# Reshaping a nanobody against a Pseudomonas Rap1a domain protein

An aspartate stands out on the target, a negative charge in a helix lined with leucine and isoleucine. It belongs to a Rap1a immunity protein domain-containing protein from Pseudomonas, and the binder is a nanobody.

Target sequence: MNAWIGAVALAGTLASGSATAAPVATGNELLQWCKKVLSDNEAESTSYTAGYCTAVVVTVGDLVKSINHDLGPKLQICVPSGVSNGQMVRVLVKYLEANPEKLHINATALTIFATQQAFPCKG

Starting nanobody: QVQLQESGGGLVEAGGSLRLSCLGSGLISSLVVLGWFRQAPGKEREFVASIITVADVINYADSVKGRFTISRDNAKNTVYLQMSSLKPEDTAVYYCAGKELGKPRVWGQGTQVTVSS

The predicted pose of the binder on its target:
Amino acid sequence: MNAWIGAVALAGTLASGSATAAPVATGNELLQWCKKVLSDNEAESTSYTAGYCTAVVVTVGDLVKSINHDLGPKLQICVPSGVSNGQMVRVLVKYLEANPEKLHINATALTIFATQQAFPCKG
Amino acid sequence: QVQLQESGGGLVEAGGSLRLSCLGSGLISSLVVLGWFRQAPGKEREFVASIITVADVINYADSVKGRFTISRDNAKNTVYLQMSSLKPEDTAVYYCAGKELGKPRVWGQGTQVTVSS
């Protein structure tokens, strides 16, 4: 119930143009958004909520590049050249579906975890 | 640039506990990562713990997992390192570190921790 209210409040706030702060997105919302990116239905894959997924993936990718040396040597992330945002979304969806017990965790943290698991630096 | 100052170091017996503090001169909430490093005599500085602040993602070196806890208190503008089950191998100068996006990592001056056997 509360997660549904939070998701509706976020979408409603953005649609109304209100400056009211929305709840922080969790893995529950992120999974729904990212599955739209991968949909064969063009209306879904070009929707505003599919855009939220892409924004999270891009922003986290840039953050990780900036702070990689602060993650500890075994937790550093080495994304190969040529990995597209679409591939990262597929990686993220796989992680979220495999880890339903973590879906209450904030979306940024889960995206970091998914990236760390998929692309550890070889040491 | 934010400046960092460590305190709370000292002499402690093996098995004991100690809490280090790191006070910022500017808001530590502006730092996207906060952490602790240490350097023992004759060794290179090594990673101990970090917080990715925007996501509260915490990482520890394997050598300290389960014994050390990193935390922060934004109201007090302070990063902490709670150390327990201390070993002589933990003897080092401990450094607080932080990074703003687009700026070099900043370091404190360090605080000595000595663990006697």

Numbering runs sequentially along each chain, without an antibody scheme. Every structure here is computed, as is every gain, loss or tie; none is measured. Each trial alters the current lead, which is replaced only when a change improves on it.

## Asn59 to Tyr

What does an aromatic ring do at this CDR2 position? The modelled interaction gets stronger, and Tyr59 is kept. Asparagine touched only the target's Leu75, while tyrosine also reaches Leu71 and hydrogen-bonds to Gln116. A broad ring plausibly suits these leucines, though the pose also shifts, bringing binder Ser50 against target Asp70 and binder Val54 against target Leu63.

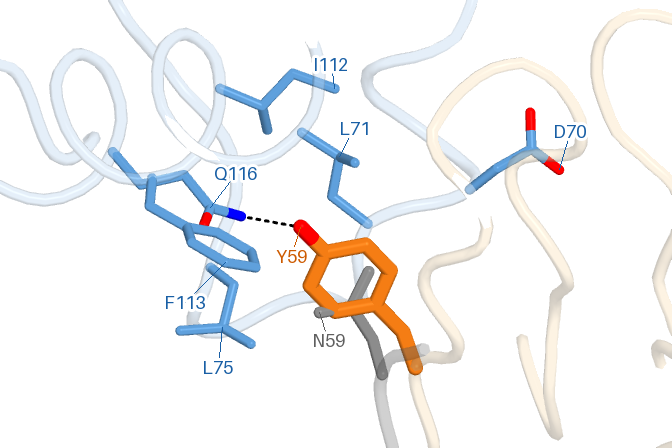
Asn59 to Tyr near Leu71, Leu75 and Gln116, with the old side chain gray, the new one orange and target residues blue. In every panel, a dashed line is a polar contact in that particular model; the text follows the consensus of the predictions, so the two can differ.

## Ser50 to His

How does histidine compare with serine in CDR2? It ranks worse. Serine rests against the target's Asp70 and hydrogen-bonds to its backbone. Histidine instead meets Leu71 and bonds to the Gly72 backbone. The nanobody shifts and its Val33 and Phe47 leave Asp70, suggesting that the ring is too bulky here.

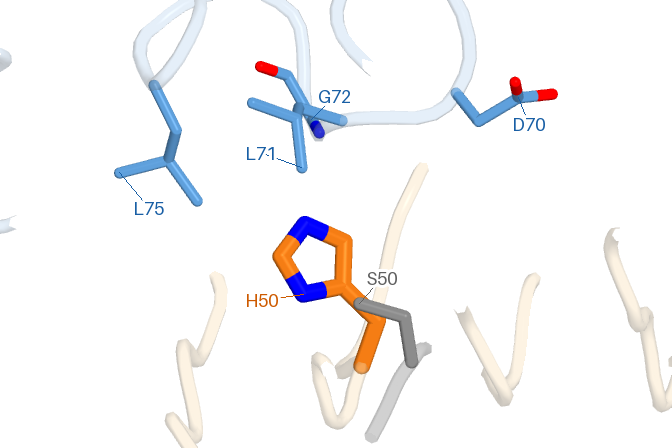
Ser50 to His beside target Asp70, Leu71 and Gly72.

## Leu101 to Gly

What happens without a side chain at this CDR3 position? Predicted affinity falls. Leucine lies against the target's Leu63, whereas glycine only grazes Ser66. The binder's Val54 also leaves Leu63, so lost hydrophobic cover is a likely cause.

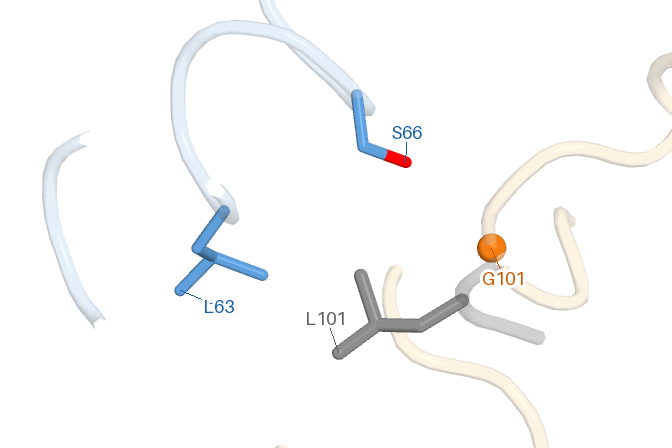
Leu101 to Gly near target Leu63 and Ser66.

## Leu101 to Lys

And with a long, charged side chain there? The design comes out behind in the prediction. Lysine also gives up the target's Leu63 and scarcely reaches Ser66. The pose moves, breaking binder Ser50's hydrogen bond. Length apparently cannot replace a nonpolar surface.

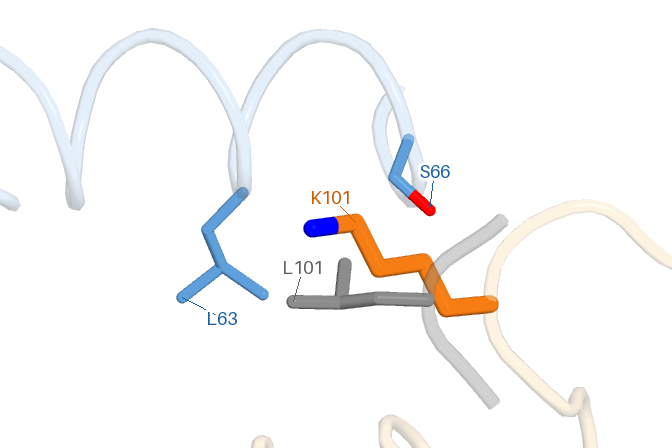
Leu101 to Lys near target Leu63 and Ser66.

## Ile52 to Val

Does one carbon matter at this CDR2 position? The ranking is about the same, so isoleucine stays. Valine retains the target's Ile67 but lets go of Leu71, suggesting that this branched residue can be shortened a little at no clear cost.

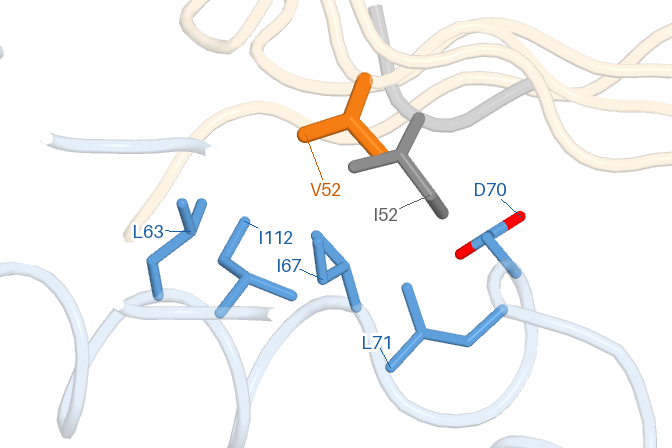
Ile52 to Val beside target Ile67 and Leu71.

## Tyr59 to Thr

Can a smaller hydroxyl-bearing residue stand in for tyrosine? The modelled interaction gets much weaker. Threonine keeps the target's Leu75 but loses Leu71 and the bond to Gln116, and the pose shifts. It seems too short to span what the ring covers.

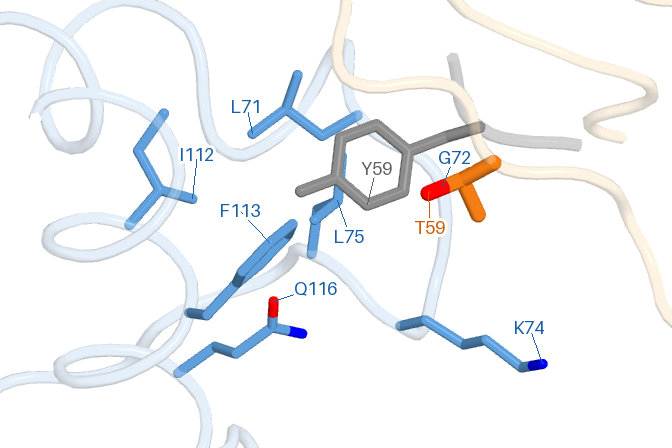
Tyr59 to Thr near target Leu71, Leu75 and Gln116.

## Val57 to Leu

What comes of lengthening this CDR2 residue? Predicted affinity rises, and Leu57 joins the current lead. Valine touched the target's Ala109 and Phe113; leucine holds both and adds Ile112. It probably fills this nonpolar patch more fully, although binder Tyr59 now meets target Gln116 only through its hydrogen bond.

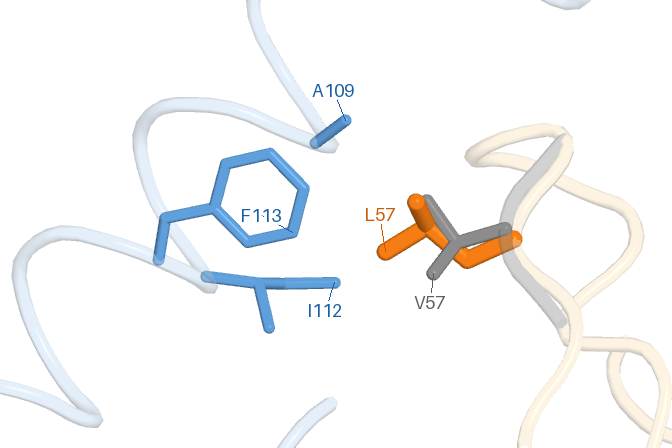
Val57 to Leu among target Ala109, Ile112 and Phe113.

## Ala55 to Arg

How does arginine fare in place of this CDR2 alanine? The change is computed to be strongly unfavorable. Alanine nestles against the target's Thr108 and Ala109, its backbone hydrogen-bonded to Asn106. With arginine, no reliable pose emerges, so crowding is plausible but there are no contacts to confirm it.

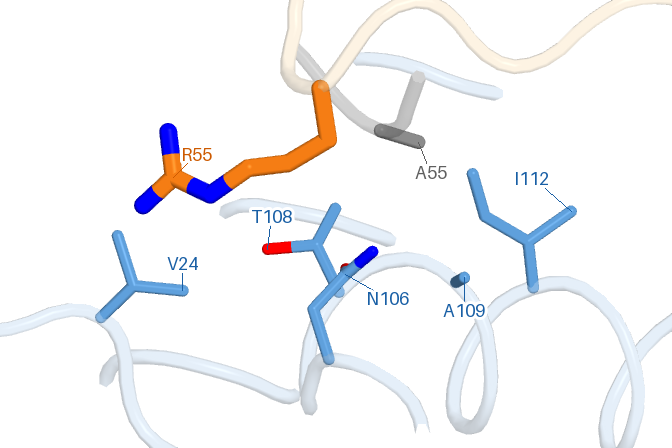
Ala55 to Arg near target Asn106, Thr108 and Ala109.

## Leu57 to Asp

What about a similar shape carrying a negative charge? It ranks far worse. Aspartate loses the target's Ala109 and Ile112, keeping only Phe113, and binder Ala55 loses its backbone bond. A carboxylate is costly to strip of water, and this nonpolar patch probably offers little in return.

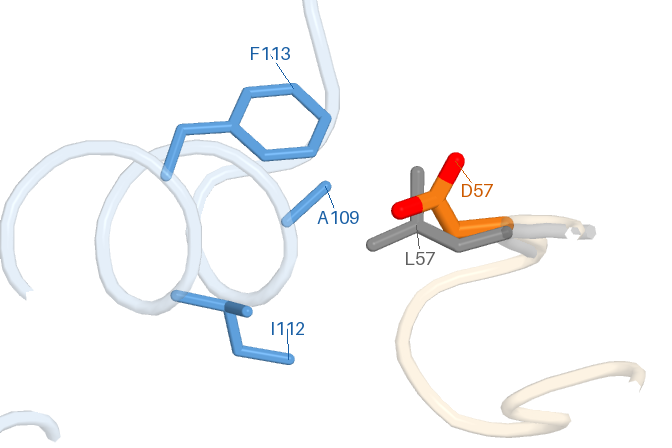
Leu57 to Asp among target Ala109, Ile112 and Phe113.

## Tyr59 to Arg

Is arginine's reach equivalent to tyrosine's? The design comes out far behind in the prediction. Arginine still touches the target's Leu71 and Leu75 but makes no bond to Gln116. Binder Leu57 slips off target Ile112, and the Ala55 backbone bond disappears. A flexible, charged chain seems a poor match for these leucines.

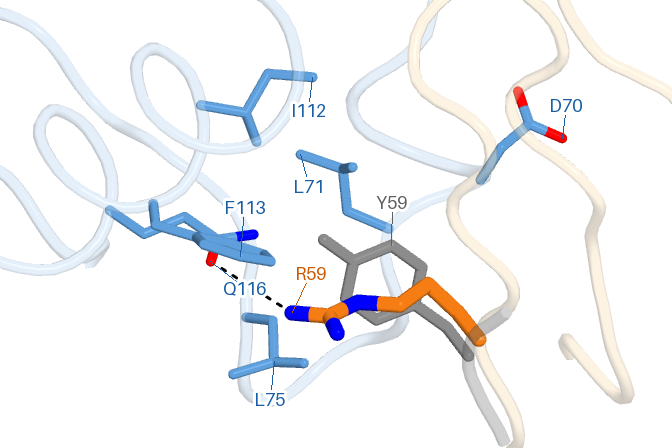
Tyr59 to Arg near target Leu71, Leu75 and Gln116.

## Ile52 to Met

What if this hydrophobic residue is unbranched? Predicted affinity falls sharply. Methionine keeps the target's Ile67 but trades Asp70 and Leu71 for Ile112, while binder Ser50, Ala55 and Lys99 lose contacts. Since valine gave up Leu71 harmlessly, the likelier problem is a longer chain disturbing its neighbors.

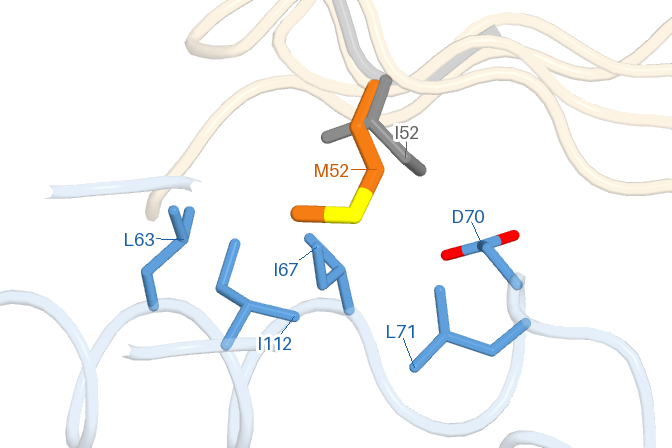
Ile52 to Met among target Ile67, Asp70, Leu71 and Ile112.

## Val33 to Ala

What follows from trimming this CDR1 residue? The change is computed to be favorable, and Ala33 is carried forward. Alanine keeps valine's contact with the target's Asp70 but releases Ile67. Binder Leu101 settles against target Leu63 and binder Arg105 bonds to the target's Ser66 backbone, while Tyr59 loses its hydrogen bond. Less bulk may let CDR3 seat better.

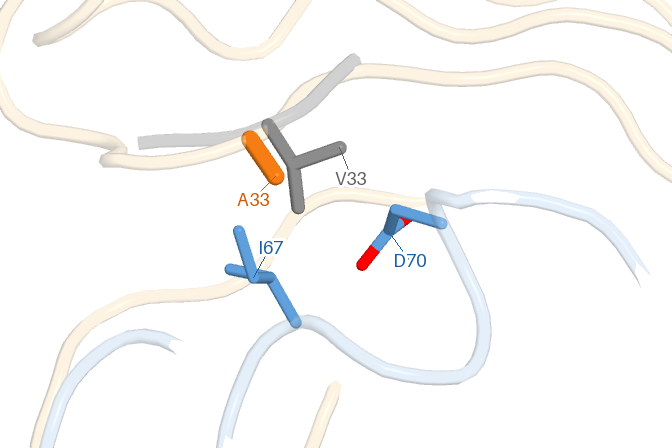
Val33 to Ala beside target Ile67 and Asp70.

## Ser30 to Arg

Does a positive charge matter elsewhere in CDR1? Predicted affinity is essentially unchanged, and serine stays. Neither residue makes lasting contact with the target, which likely explains the tie. Binder Ala33 picks up target Ile67 and Tyr59 recovers its hydrogen bond, without evident benefit.

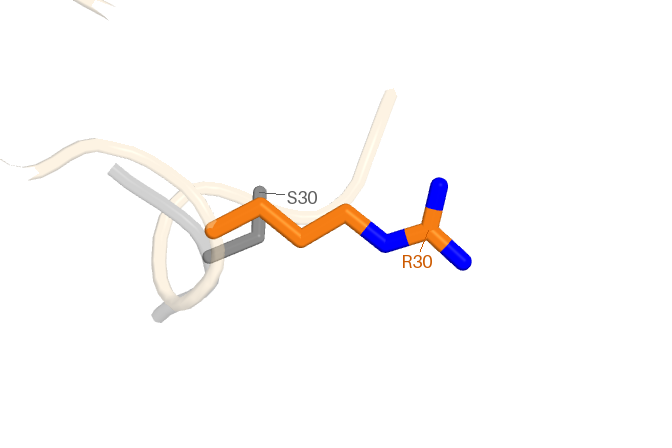
Ser30 to Arg, with no target residue close enough to draw.

## Leu101 to Phe

How does a ring compare with leucine in CDR3? The two come out about level, so leucine remains. Phenylalanine preserves the contact with target Leu63, unlike glycine or lysine, and adds target Asp62. Binder Arg105 loses its backbone bond, perhaps offsetting the extra surface.

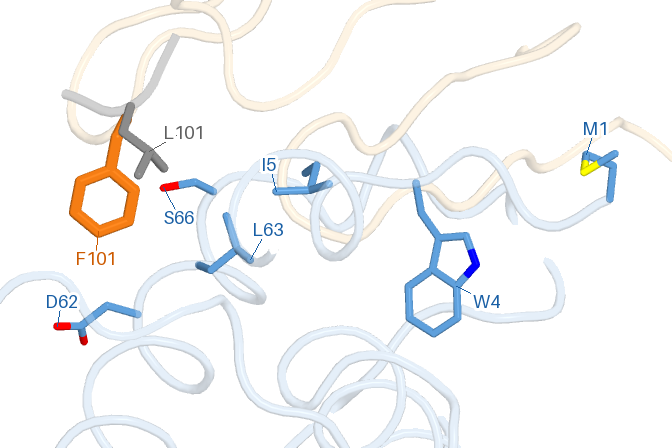
Leu101 to Phe beside target Asp62 and Leu63.

## Tyr59 to Met

Can a flexible, nonpolar chain do the ring's job? The modelled interaction gets weaker. Methionine touches the target's Leu71 and Leu75 just as tyrosine does, though binder Ala55 loses its backbone bond. The contacts at position 59 don't explain the difference; the ring's rigid shape may matter.

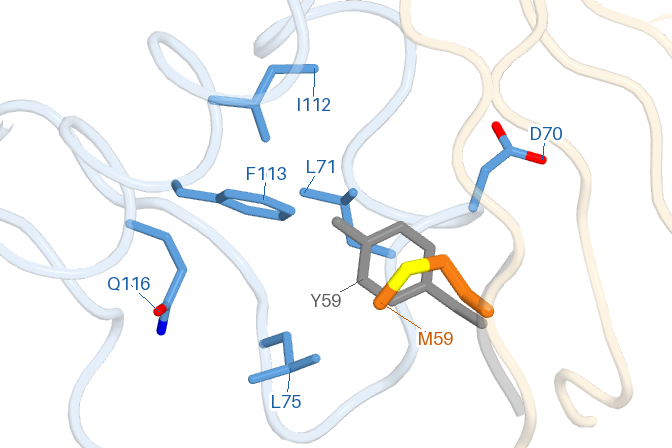
Tyr59 to Met near target Leu71 and Leu75.

## Arg105 to Lys

Are these positive residues interchangeable in CDR3? Lysine ranks far worse. It keeps the salt bridge to the target's Asp70 but loses the hydrogen bond to the Ser66 backbone. Arginine's forked guanidinium group can engage both partners together, which lysine's amine apparently cannot do here.

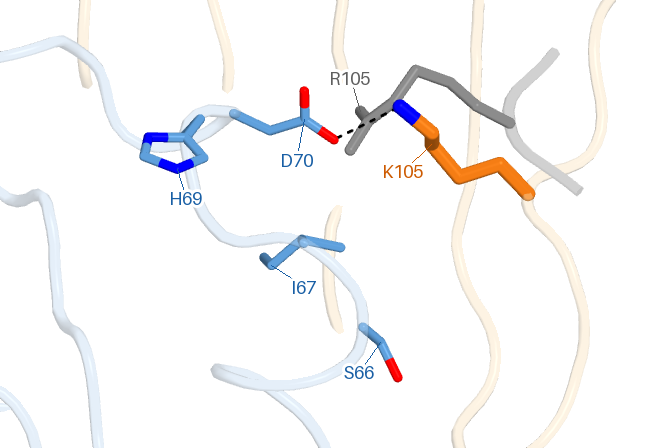
Arg105 to Lys near target Ser66 and Asp70.

## What this target wants

The best design combines Asn59 to Tyr, Val57 to Leu and Val33 to Ala. It ranks far better than the start, with a confidently predicted interface.

Final nanobody: QVQLQESGGGLVEAGGSLRLSCLGSGLISSLVALGWFRQAPGKEREFVASIITVADLIYYADSVKGRFTISRDNAKNTVYLQMSSLKPEDTAVYYCAGKELGKPRVWGQGTQVTVSS

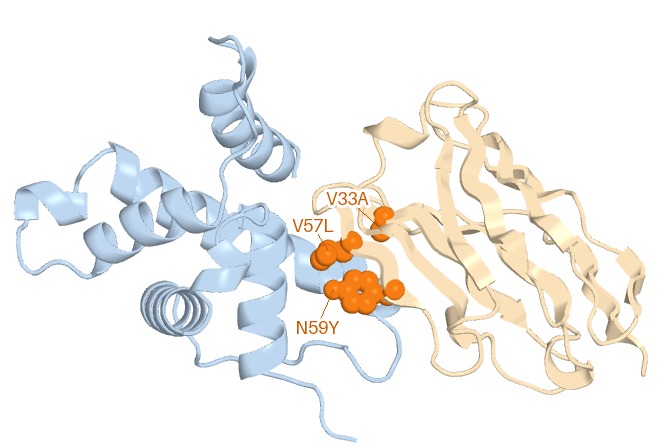
The whole final complex, target pale blue and binder pale orange, with side chains that differ from the start as orange spheres.

Around the target's Asp70, the predictions favor arginine at binder position 105, pairing with the charge while bonding to the Ser66 backbone, and small neighbors, Ala33 and Ser50. Alanine is also preferred over arginine at binder position 55, where the backbone meets target Asn106.

On the nonpolar surfaces, they favor binder Tyr59 across target Leu71 and Leu75, and binder Leu57 against target Ala109, Ile112 and Phe113. Binder position 52 suits isoleucine or valine beside target Ile67, and position 101 suits leucine or phenylalanine over target Leu63. Framework Phe47 and a salt bridge from binder Asp62 to target Lys74 also contribute contacts, but neither residue is varied.

The predictions argue against charge at binder positions 57, 59 and 101, extra bulk at 50 and 55, and glycine at 101. They also discourage swaps that merely look similar: methionine at 52 or 59, threonine at 59, and lysine at 105.